# Fitting an antibody Fv to ClpS

The site on ClpS, the ATP-dependent Clp protease adaptor protein from Chitinophaga, posed a problem of mixed chemistry. Its largely helical surface placed hydrophobic side chains beside charges of both signs, so a binder had to cover the former without stranding the latter. All structures and effects described here were computed, and none was confirmed by experiment.

Target sequence: MDKMYNVHISGYREGKLPFVSLVKLLLKYKNMSLEDARATVDKVWARKPIAVEFTDLNTATEFSKSADEAGLNCIVNEQP

Starting Fv: VH: QVQLLESGAELARPGASVKLSCKASGYTFTDHIMQWVRQRPGQGLEWIGAIYPENGVTRYSQKFKGKATLTADTSSSTASMQLSSLASEDSAVYYCARLLGERDYWGQGTSVTVSS VL: DIQMTQSPSSLSASLGGKVTITCKANQDVLLFLAWYQHKPGKGPRLLIYYASNLRSGISSRFSGSGSGRDYSFSISNLEPEDAATYYCLQTVDIPYTFGGGTKLEIK

A model of the two together, with the target as the first chain:
Amino acid sequence: MDKMYNVHISGYREGKLPFVSLVKLLLKYKNMSLEDARATVDKVWARKPIAVEFTDLNTATEFSKSADEAGLNCIVNEQP
Amino acid sequence: QVQLLESGAELARPGASVKLSCKASGYTFTDHIMQWVRQRPGQGLEWIGAIYPENGVTRYSQKFKGKATLTADTSSSTASMQLSSLASEDSAVYYCARLLGERDYWGQGTSVTVSS
Amino acid sequence: DIQMTQSPSSLSASLGGKVTITCKANQDVLLFLAWYQHKPGKGPRLLIYYASNLRSGISSRFSGSGSGRDYSFSISNLEPEDAATYYCLQTVDIPYTFGGGTKLEIK
Repeated sequence: MDKMYNVHISGYREGKLPFVSLVKLLLKYKNMSLEDARATVDKVWARKPIAVEFTDLNTATEFSKSADEAGLNCIVNEQP
Repeated sequence: QVQLLESGAELARPGASVKLSCKASGYTFTDHIMQWVRQRPGQGLEWIGAIYPENGVTRYSQKFKGKATLTADTSSSTASMQLSSLASEDSAVYYCARLLGERDYWGQGTSVTVSS
Repeated sequence: DIQMTQSPSSLSASLGGKVTITCKANQDVLLFLAWYQHKPGKGPRLLIYYASNLRSGISSRFSGSGSGRDYSFSISNLEPEDAATYYCLQTVDIPYTFGGGTKLEIK
């Protein structure tokens, strides 16, 4: 059975403006359209939690580490 | 069809406040950020701020913090901008807009004139 | 804040000619760059979205290109109706910021 992993982004740290970095990460790792990447990032600046799905834990961890470095609050979980 | 219908022209005295409205139709109002933009006479376009109507979260250009207050009424699908402590430099045309790739929609503009 | 430097601020060109307008950002805007036409008494009109995509219903005489920090917009086969002020807009990060505008006159 294929395992799925979520990177949960619940917000961003005070004094950080991570939105350009988040757009870059979504385009690099998820091959989103520009419209979908814009809409996803808009949720984050509106303080709505999001989840980004991955099929590979190492990739999810790389994404999560880069997002955290940009100032995003992230947790990686395996889906049930 | 998506439409953004703005309120009518405003004439105000210095120091007063006005509230501009933008009624949205043809899409799910709560799902999309509403933007506000102005153009002063002889000047370029300026982004004022934006609101996410579902939860009321706002962001403002630093220039407009304290000047503009954005709200949204989800029951009437209406976004509003209050401009406070009006001065002559606030005289402009004010637009609401939804900016999302090709699905870019603008109101017709509301003229605000501040005169003594 | 992302600053957009648009050039030229004005230009004049002949019917049937071609003009090119540029916008340079002080940081990467990742193709989140639109071009608008604005005429007195009307709201802005979207021409190009995401740097190079022509909006449905807009003439193919309009085009856009670029990436990163450097973007270009061109109008070919100039017509009298092209006289307007043109703006770029970045939408990668808030506050969204417009270029200073380019006023195009047709001789």

Numbering ran sequentially along each chain, with no antibody numbering scheme. At the start, the heavy chain chiefly covered target W45, A46 and K48, while the light chain lay across target V20, V23, K24, L34, E35 and R38. Each mutant was made from, and compared with, the incumbent, the best design up to that point.

## Light F to Y at position 32

Tyrosine at this CDR-L1 position was predicted to boost binding, and the mutant became the incumbent. Phenylalanine had rested against target V23, L34 and R38. Tyrosine kept those contacts and added a hydrogen bond to the L34 backbone, probably gaining a polar anchor without sacrificing the ring's fit.

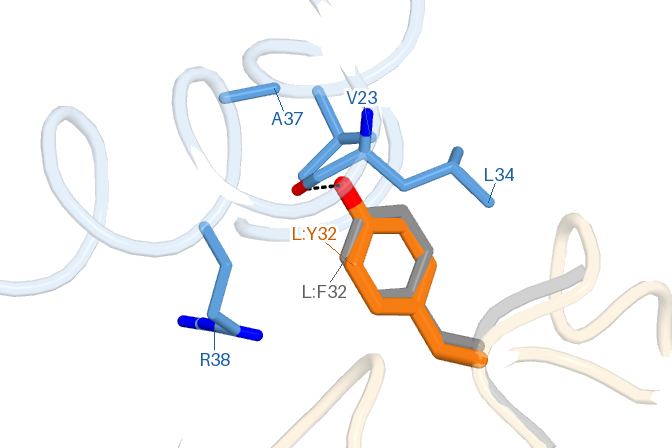
Light F to Y at position 32 with target V23, L34, A37 and R38, showing the old side chain in gray, the new one in orange and the target's residues in blue. The close-ups each come from a single predicted structure, whose polar contacts are dashed; the text counts only contacts that most of the models share.

## Heavy V to I at position 57

Isoleucine here in CDR-H2 left predicted binding about the same, so the incumbent stayed. Like valine, it lay against target W45 and A46, and it also reached R47. The extra carbon apparently fitted but added little.

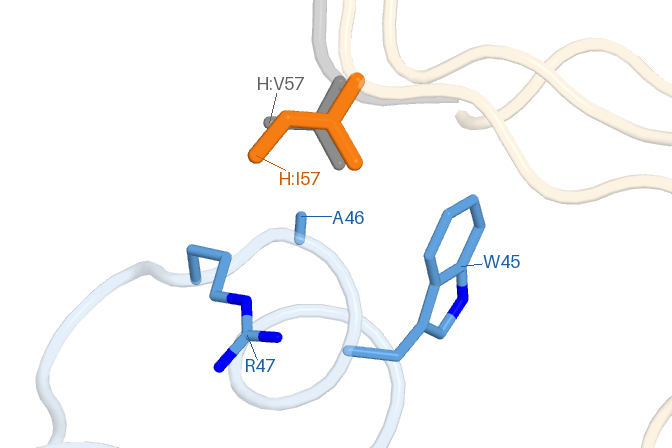
Heavy V to I at position 57, with target W45, A46 and R47.

## Light L to D at position 30

The calculation strongly disfavored aspartate at this CDR-L1 position, and it was dropped. Leucine had covered target V23 and K24, whereas aspartate found no lasting partner, despite the nearby lysine. The Fv settled into a different position, making some new contacts but losing others, including the hydrogen bond from light Y32. A short, charged side chain was probably a poor cover for this patch.

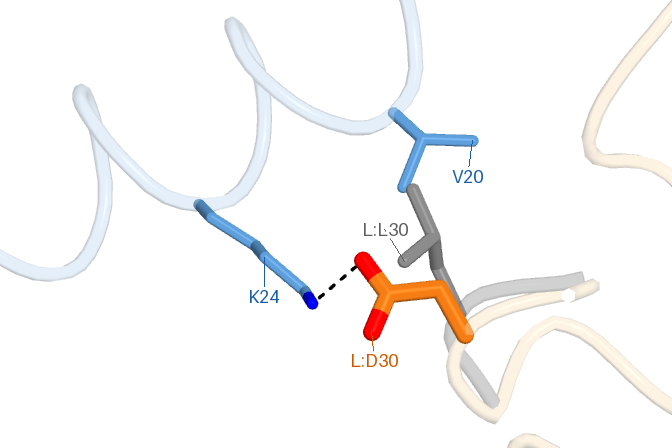
Light L to D at position 30, with target V20 and K24 and the old binder overlaid on the new pose.

## Heavy T to A at position 30, heavy R to K at position 103, light L to V at position 30

Together these mutations were favored by the calculation, and all passed into the new incumbent. Neither heavy position held a consistent target contact just before or after the change. Light V30 gave up leucine's contact with target V23 but stayed against K24, which now formed a salt bridge with light D28. The smaller side chain may have made room for that pairing, though no mutation was tested alone.

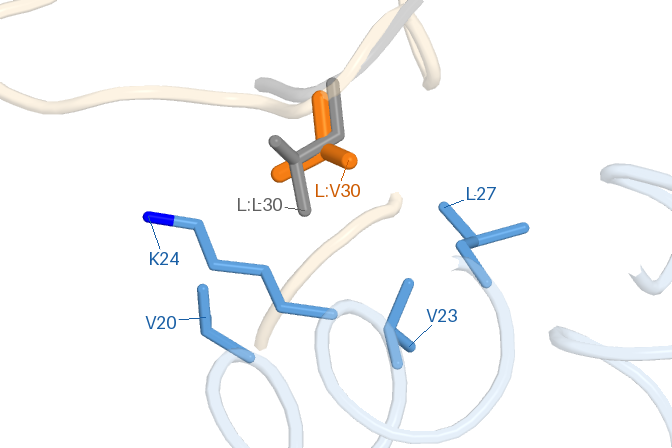
Light L to V at position 30, with target V20, V23, K24 and L27.

## Light D to S at position 28, light Y to R at position 50

This pair was predicted to diminish binding sharply and was discarded. Serine lost the salt bridge to target K24. In CDR-L2, tyrosine had lain across target L34 and E35, while arginine kept L34 and paired with the charge of E35. Light Y32 gained a hydrogen bond to the target R38 backbone, but light I94 left target F19. The new polar contacts evidently did not offset the losses.

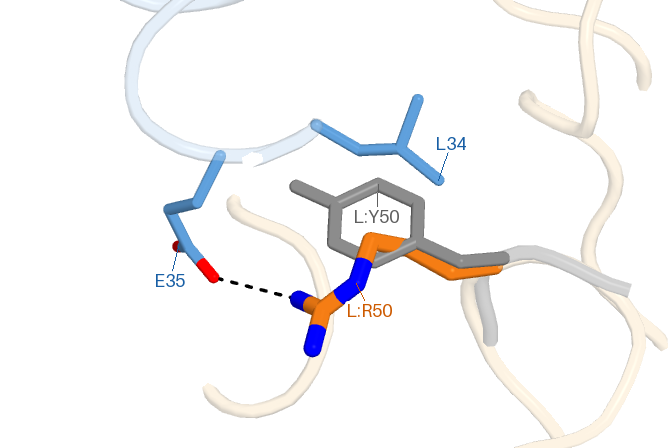
Light Y to R at position 50, with target L34 and E35.

## Light Y to R at position 50

Arginine alone was also heavily disfavored, leaving the incumbent in place. It touched target L34 but this time formed no salt bridge with E35. The mutation was thus costly even with light D28 retained, perhaps because a flexible, charged side chain covered this surface less well than a flat ring.

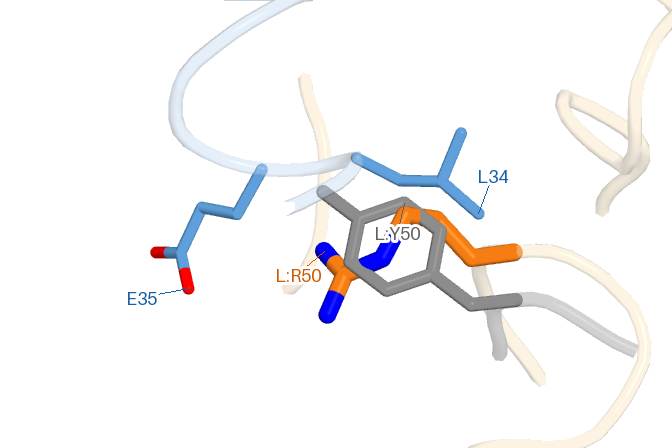
Light Y to R at position 50 as a single mutation, with target L34 and E35.

## Heavy R to M at position 59

Predicted binding hardly moved with methionine in CDR-H2, and the incumbent was kept. Arginine had leaned on target W45 and hydrogen-bonded to its backbone and to target Y12, but it also sat near the positive target R47. Methionine retained only the nonpolar contact with W45. Relief from repulsion may have balanced the lost hydrogen bonds.

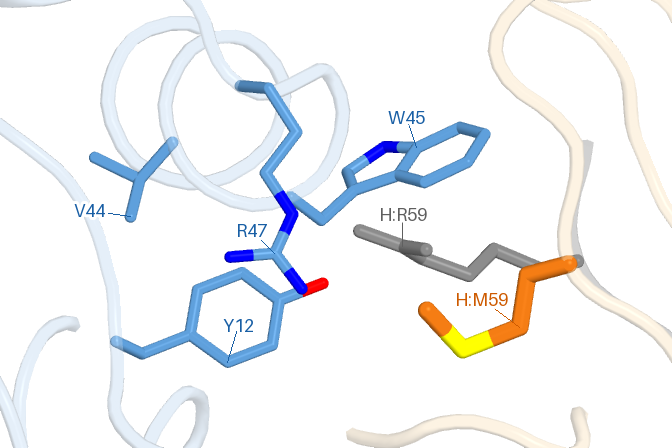
Heavy R to M at position 59, with target Y12, V44, W45 and R47.

## Light Y to F at position 32, Y to A at position 50, I to T at position 94

A steep fall in predicted binding ruled out this combination. Light F32 reached target F19 but could not hydrogen-bond to the L34 backbone. Light A50 only grazed L34, and light T94 in CDR-L3 traded contact with F19 for a faint one with target W45. Other contacts rearranged, including a new salt bridge between light D93 and target K16. Reduced hydrophobic coverage was a plausible cause, but the blame could not be divided.

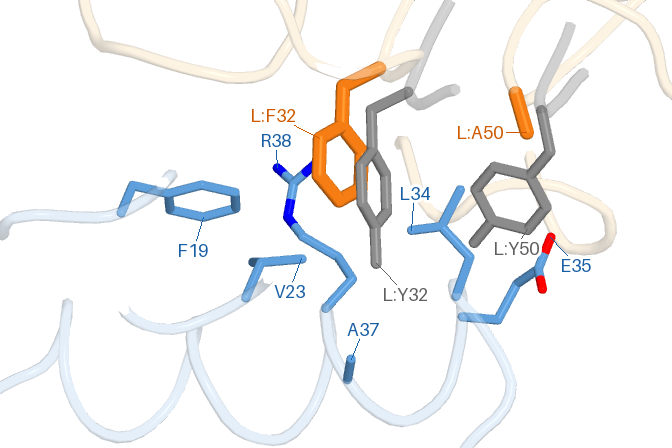
Light Y to F at position 32 and Y to A at position 50, with target F19, V23, L34, E35, A37 and R38.

## Heavy Y to R at position 52, light Y to F at position 50, light V to P at position 92

The calculation weighed heavily against this mutant, and it was set aside. Heavy Y52 had rested on target A46 and K48; arginine kept A46 but brought a positive charge close to the lysine. Light F50 preserved tyrosine's contacts. Light P92 still met target V20 but lost valine's backbone hydrogen bond to target R38. Repulsion and the altered CDR-L3 backbone were both possible causes.

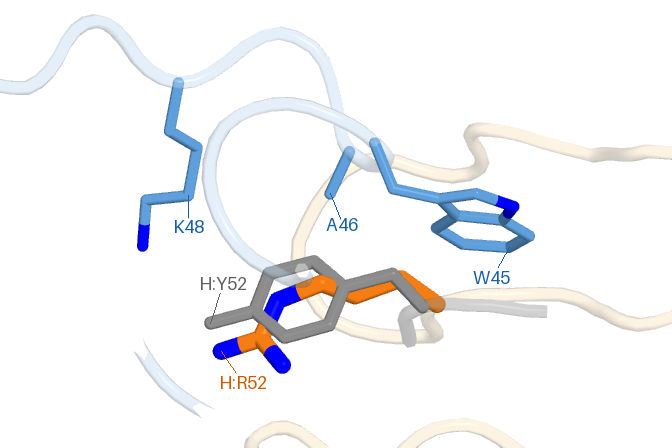
Heavy Y to R at position 52, with target W45, A46 and K48.

## Light D to N at position 28, Y to M at position 32, Y to N at position 50

These mutations were predicted to diminish binding greatly, and none was kept. Neutral light N28 lost the salt bridge and merely brushed target V20 and K24. Light M32 held target V23 and R38 but let go of L34, while light N50 touched L34 and hydrogen-bonded to target E35. That bond apparently could not make up for removing both rings and a charge.

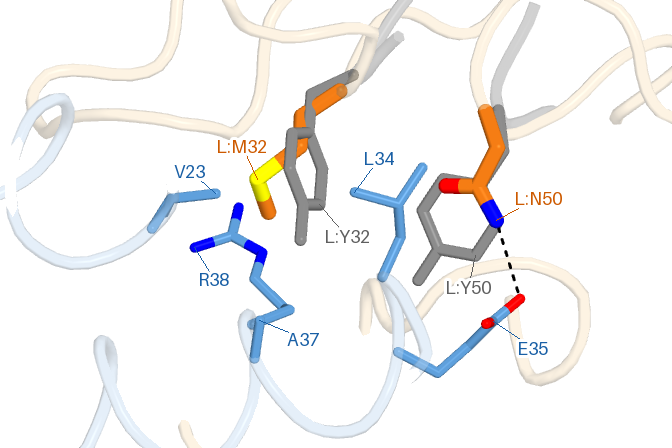
Light Y to M at position 32 and Y to N at position 50, with target V23, L34, E35, A37 and R38.

## Light Y to G at position 32

Glycine was strongly disfavored and went no further. Tyrosine's contacts with target V23, L34 and R38 gave way to a glancing approach to V20. The Fv repositioned, bringing light Y50 against V23 and breaking the salt bridge between light D28 and target K24. The ring at position 32 therefore seemed to help seat the surrounding loops.

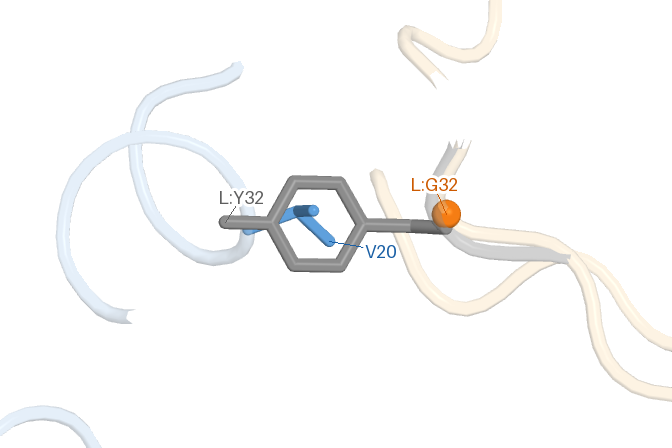
Light Y to G at position 32, with target V20 and the old binder overlaid on the new pose.

## Heavy E to D at position 54, light Y to F at position 32

The calculation disfavored this pair, so the incumbent stood. Heavy D54, though shorter, kept the salt bridge to target K48. Light F32 again reached target F19 and lacked the hydrogen bond to L34. Light V92 also lost its backbone bond to target R38, and light I94 left F19. The outcome fitted the earlier preference for tyrosine, although the heavy mutation may have contributed.

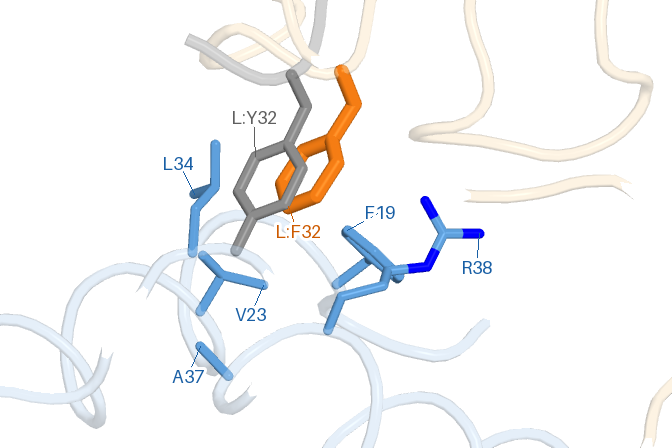
Light Y to F at position 32, with target F19, V23, L34, A37 and R38.

## Heavy N to V at position 55, light D to Y at position 93

Predicted binding diminished with these mutations, and both were dropped. Heavy V55 exchanged asparagine's hydrogen bond to the target A46 backbone for contact with K48, to which heavy Y52 now hydrogen-bonded. Light Y93 met target V20, as aspartate had. Meanwhile the heavy chain's hold on target W45 loosened and light I94 left target F19, so either mutation could have been responsible.

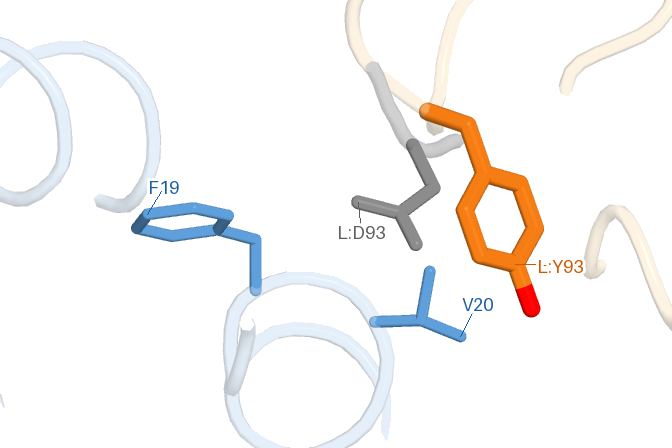
Light D to Y at position 93, with target F19 and V20.

## Heavy I to Y at position 33, heavy R to Y at position 59, light D to W at position 28

This aromatic set was predicted to diminish binding severely and was not retained. Heavy Y33 in CDR-H1 lost isoleucine's contact with target D42 but hydrogen-bonded to the backbone of target W45 and A46. Heavy Y59 kept arginine's hydrogen bonds without its charge. Light W28 scarcely reached target K24. The lost salt bridge there was a candidate cause, but the contacts did not readily explain so large a decline.

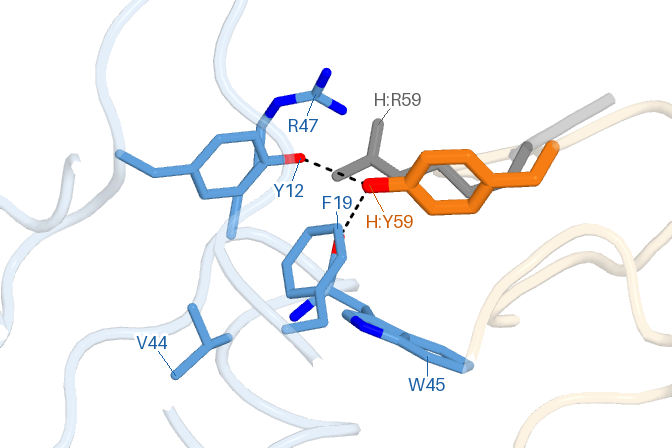
Heavy R to Y at position 59, with target Y12, F19, V44, W45 and R47.

## Light D to M at position 93

Methionine in CDR-L3 was disfavored by the calculation, and aspartate stayed. Both touched target V20, but in the mutant the neighboring light I94 lost target F19. A more hydrophobic side chain thus brought no predicted benefit, possibly because its greater size disturbed the loop.

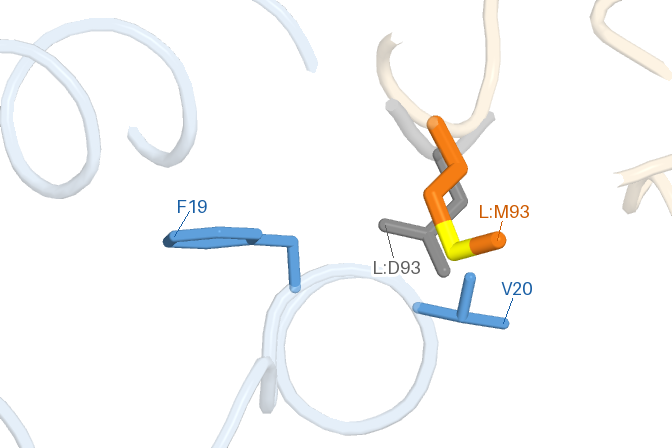
Light D to M at position 93, with target F19 and V20.

## Heavy L to Q at position 100, light Y to L at position 96

This pair was predicted to boost binding and became the incumbent. In CDR-H3, leucine had lain against target R38, whereas glutamine only skimmed target D42. In CDR-L3, tyrosine had lightly touched both, and leucine made no persistent target contact. The contacts did not explain the gain, and neither mutation could be credited alone.

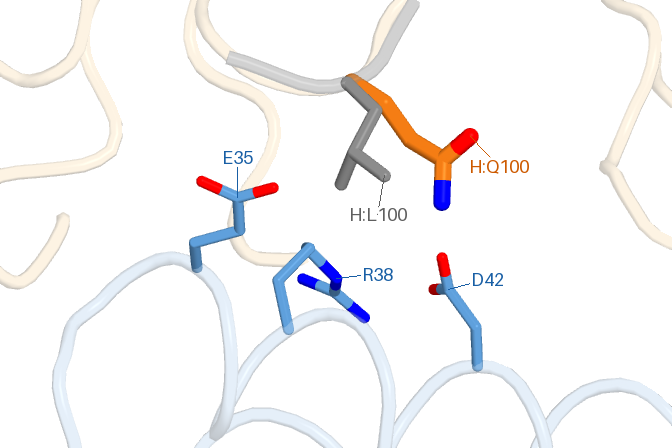
Heavy L to Q at position 100, with target E35, R38 and D42.

## Light Y to E at position 32, Y to F at position 50, D to E at position 93

The calculation disfavored this mutant, which did not replace the incumbent. Light E32 formed a salt bridge with target R38 and still touched L34, but lost target V23 and the backbone hydrogen bond. Light F50 kept tyrosine's contacts, light E93 extended to target L17, and light L31 left L34. The salt bridge may have been too little return for the ring, though the other mutations clouded that reading.

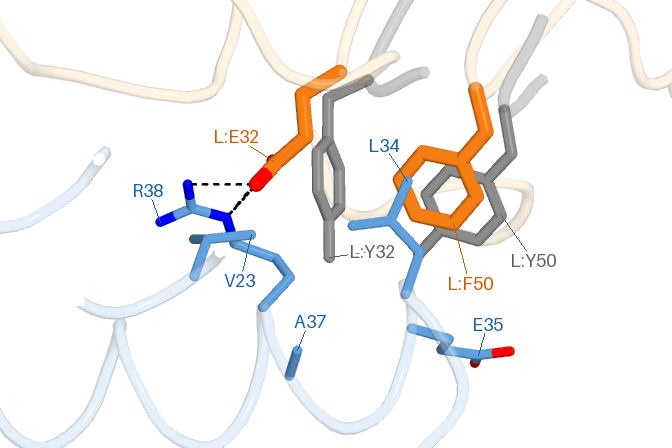
Light Y to E at position 32 and Y to F at position 50, with target V23, L34, E35, A37 and R38.

## The resulting design

The best design overall carried heavy A30, Q100 and K103 with light V30, Y32 and L96. The calculation favored it by a wide margin over the starting Fv, and its interface was predicted with confidence.

Final Fv: VH: QVQLLESGAELARPGASVKLSCKASGYTFADHIMQWVRQRPGQGLEWIGAIYPENGVTRYSQKFKGKATLTADTSSSTASMQLSSLASEDSAVYYCARLQGEKDYWGQGTSVTVSS VL: DIQMTQSPSSLSASLGGKVTITCKANQDVVLYLAWYQHKPGKGPRLLIYYASNLRSGISSRFSGSGSGRDYSFSISNLEPEDAATYYCLQTVDIPLTFGGGTKLEIK

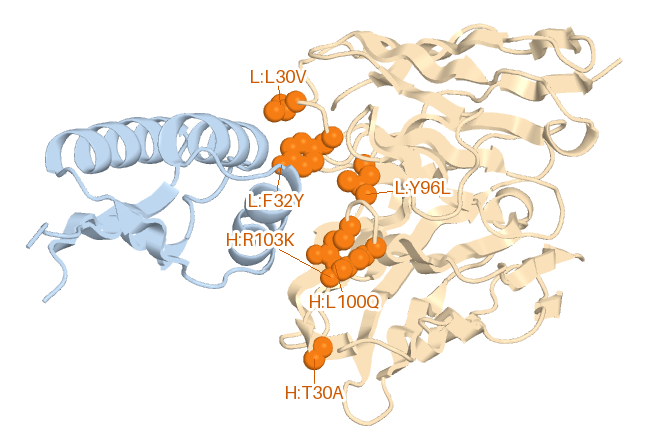
The whole final complex, with the target in pale blue, the binder in pale orange and side chains that differ from the start as orange spheres.

## What the target wanted from a binder

The predictions favored tyrosine at light position 32, covering target V23, L34 and R38 while hydrogen-bonding to the L34 backbone. They also favored keeping light Y50 over target L34 and E35, where phenylalanine preserved the contacts but was never tested alone. Near target K24, the preferred arrangement was a nonpolar light position 30 beside an acidic position 28, although the acid's role was never isolated. Light V92, D93 and I94 covered target F19 and V20, with the CDR-L3 backbone bonding to R38.

On the heavy chain, I33, A50, Y52, N55, V57 and R59 surrounded target W45 and A46, and the acid at position 54 paired with K48. Isoleucine at position 57 and methionine at position 59 were tolerated without predicted gain.

The clearest things to avoid, according to the predictions, were aspartate at light position 30, glycine at light position 32, arginine at light position 50 and methionine at light position 93. A positive charge beside target K48 was also suspect. Mutants that traded a well-seated ring for a salt bridge were disfavored, even where the charges matched.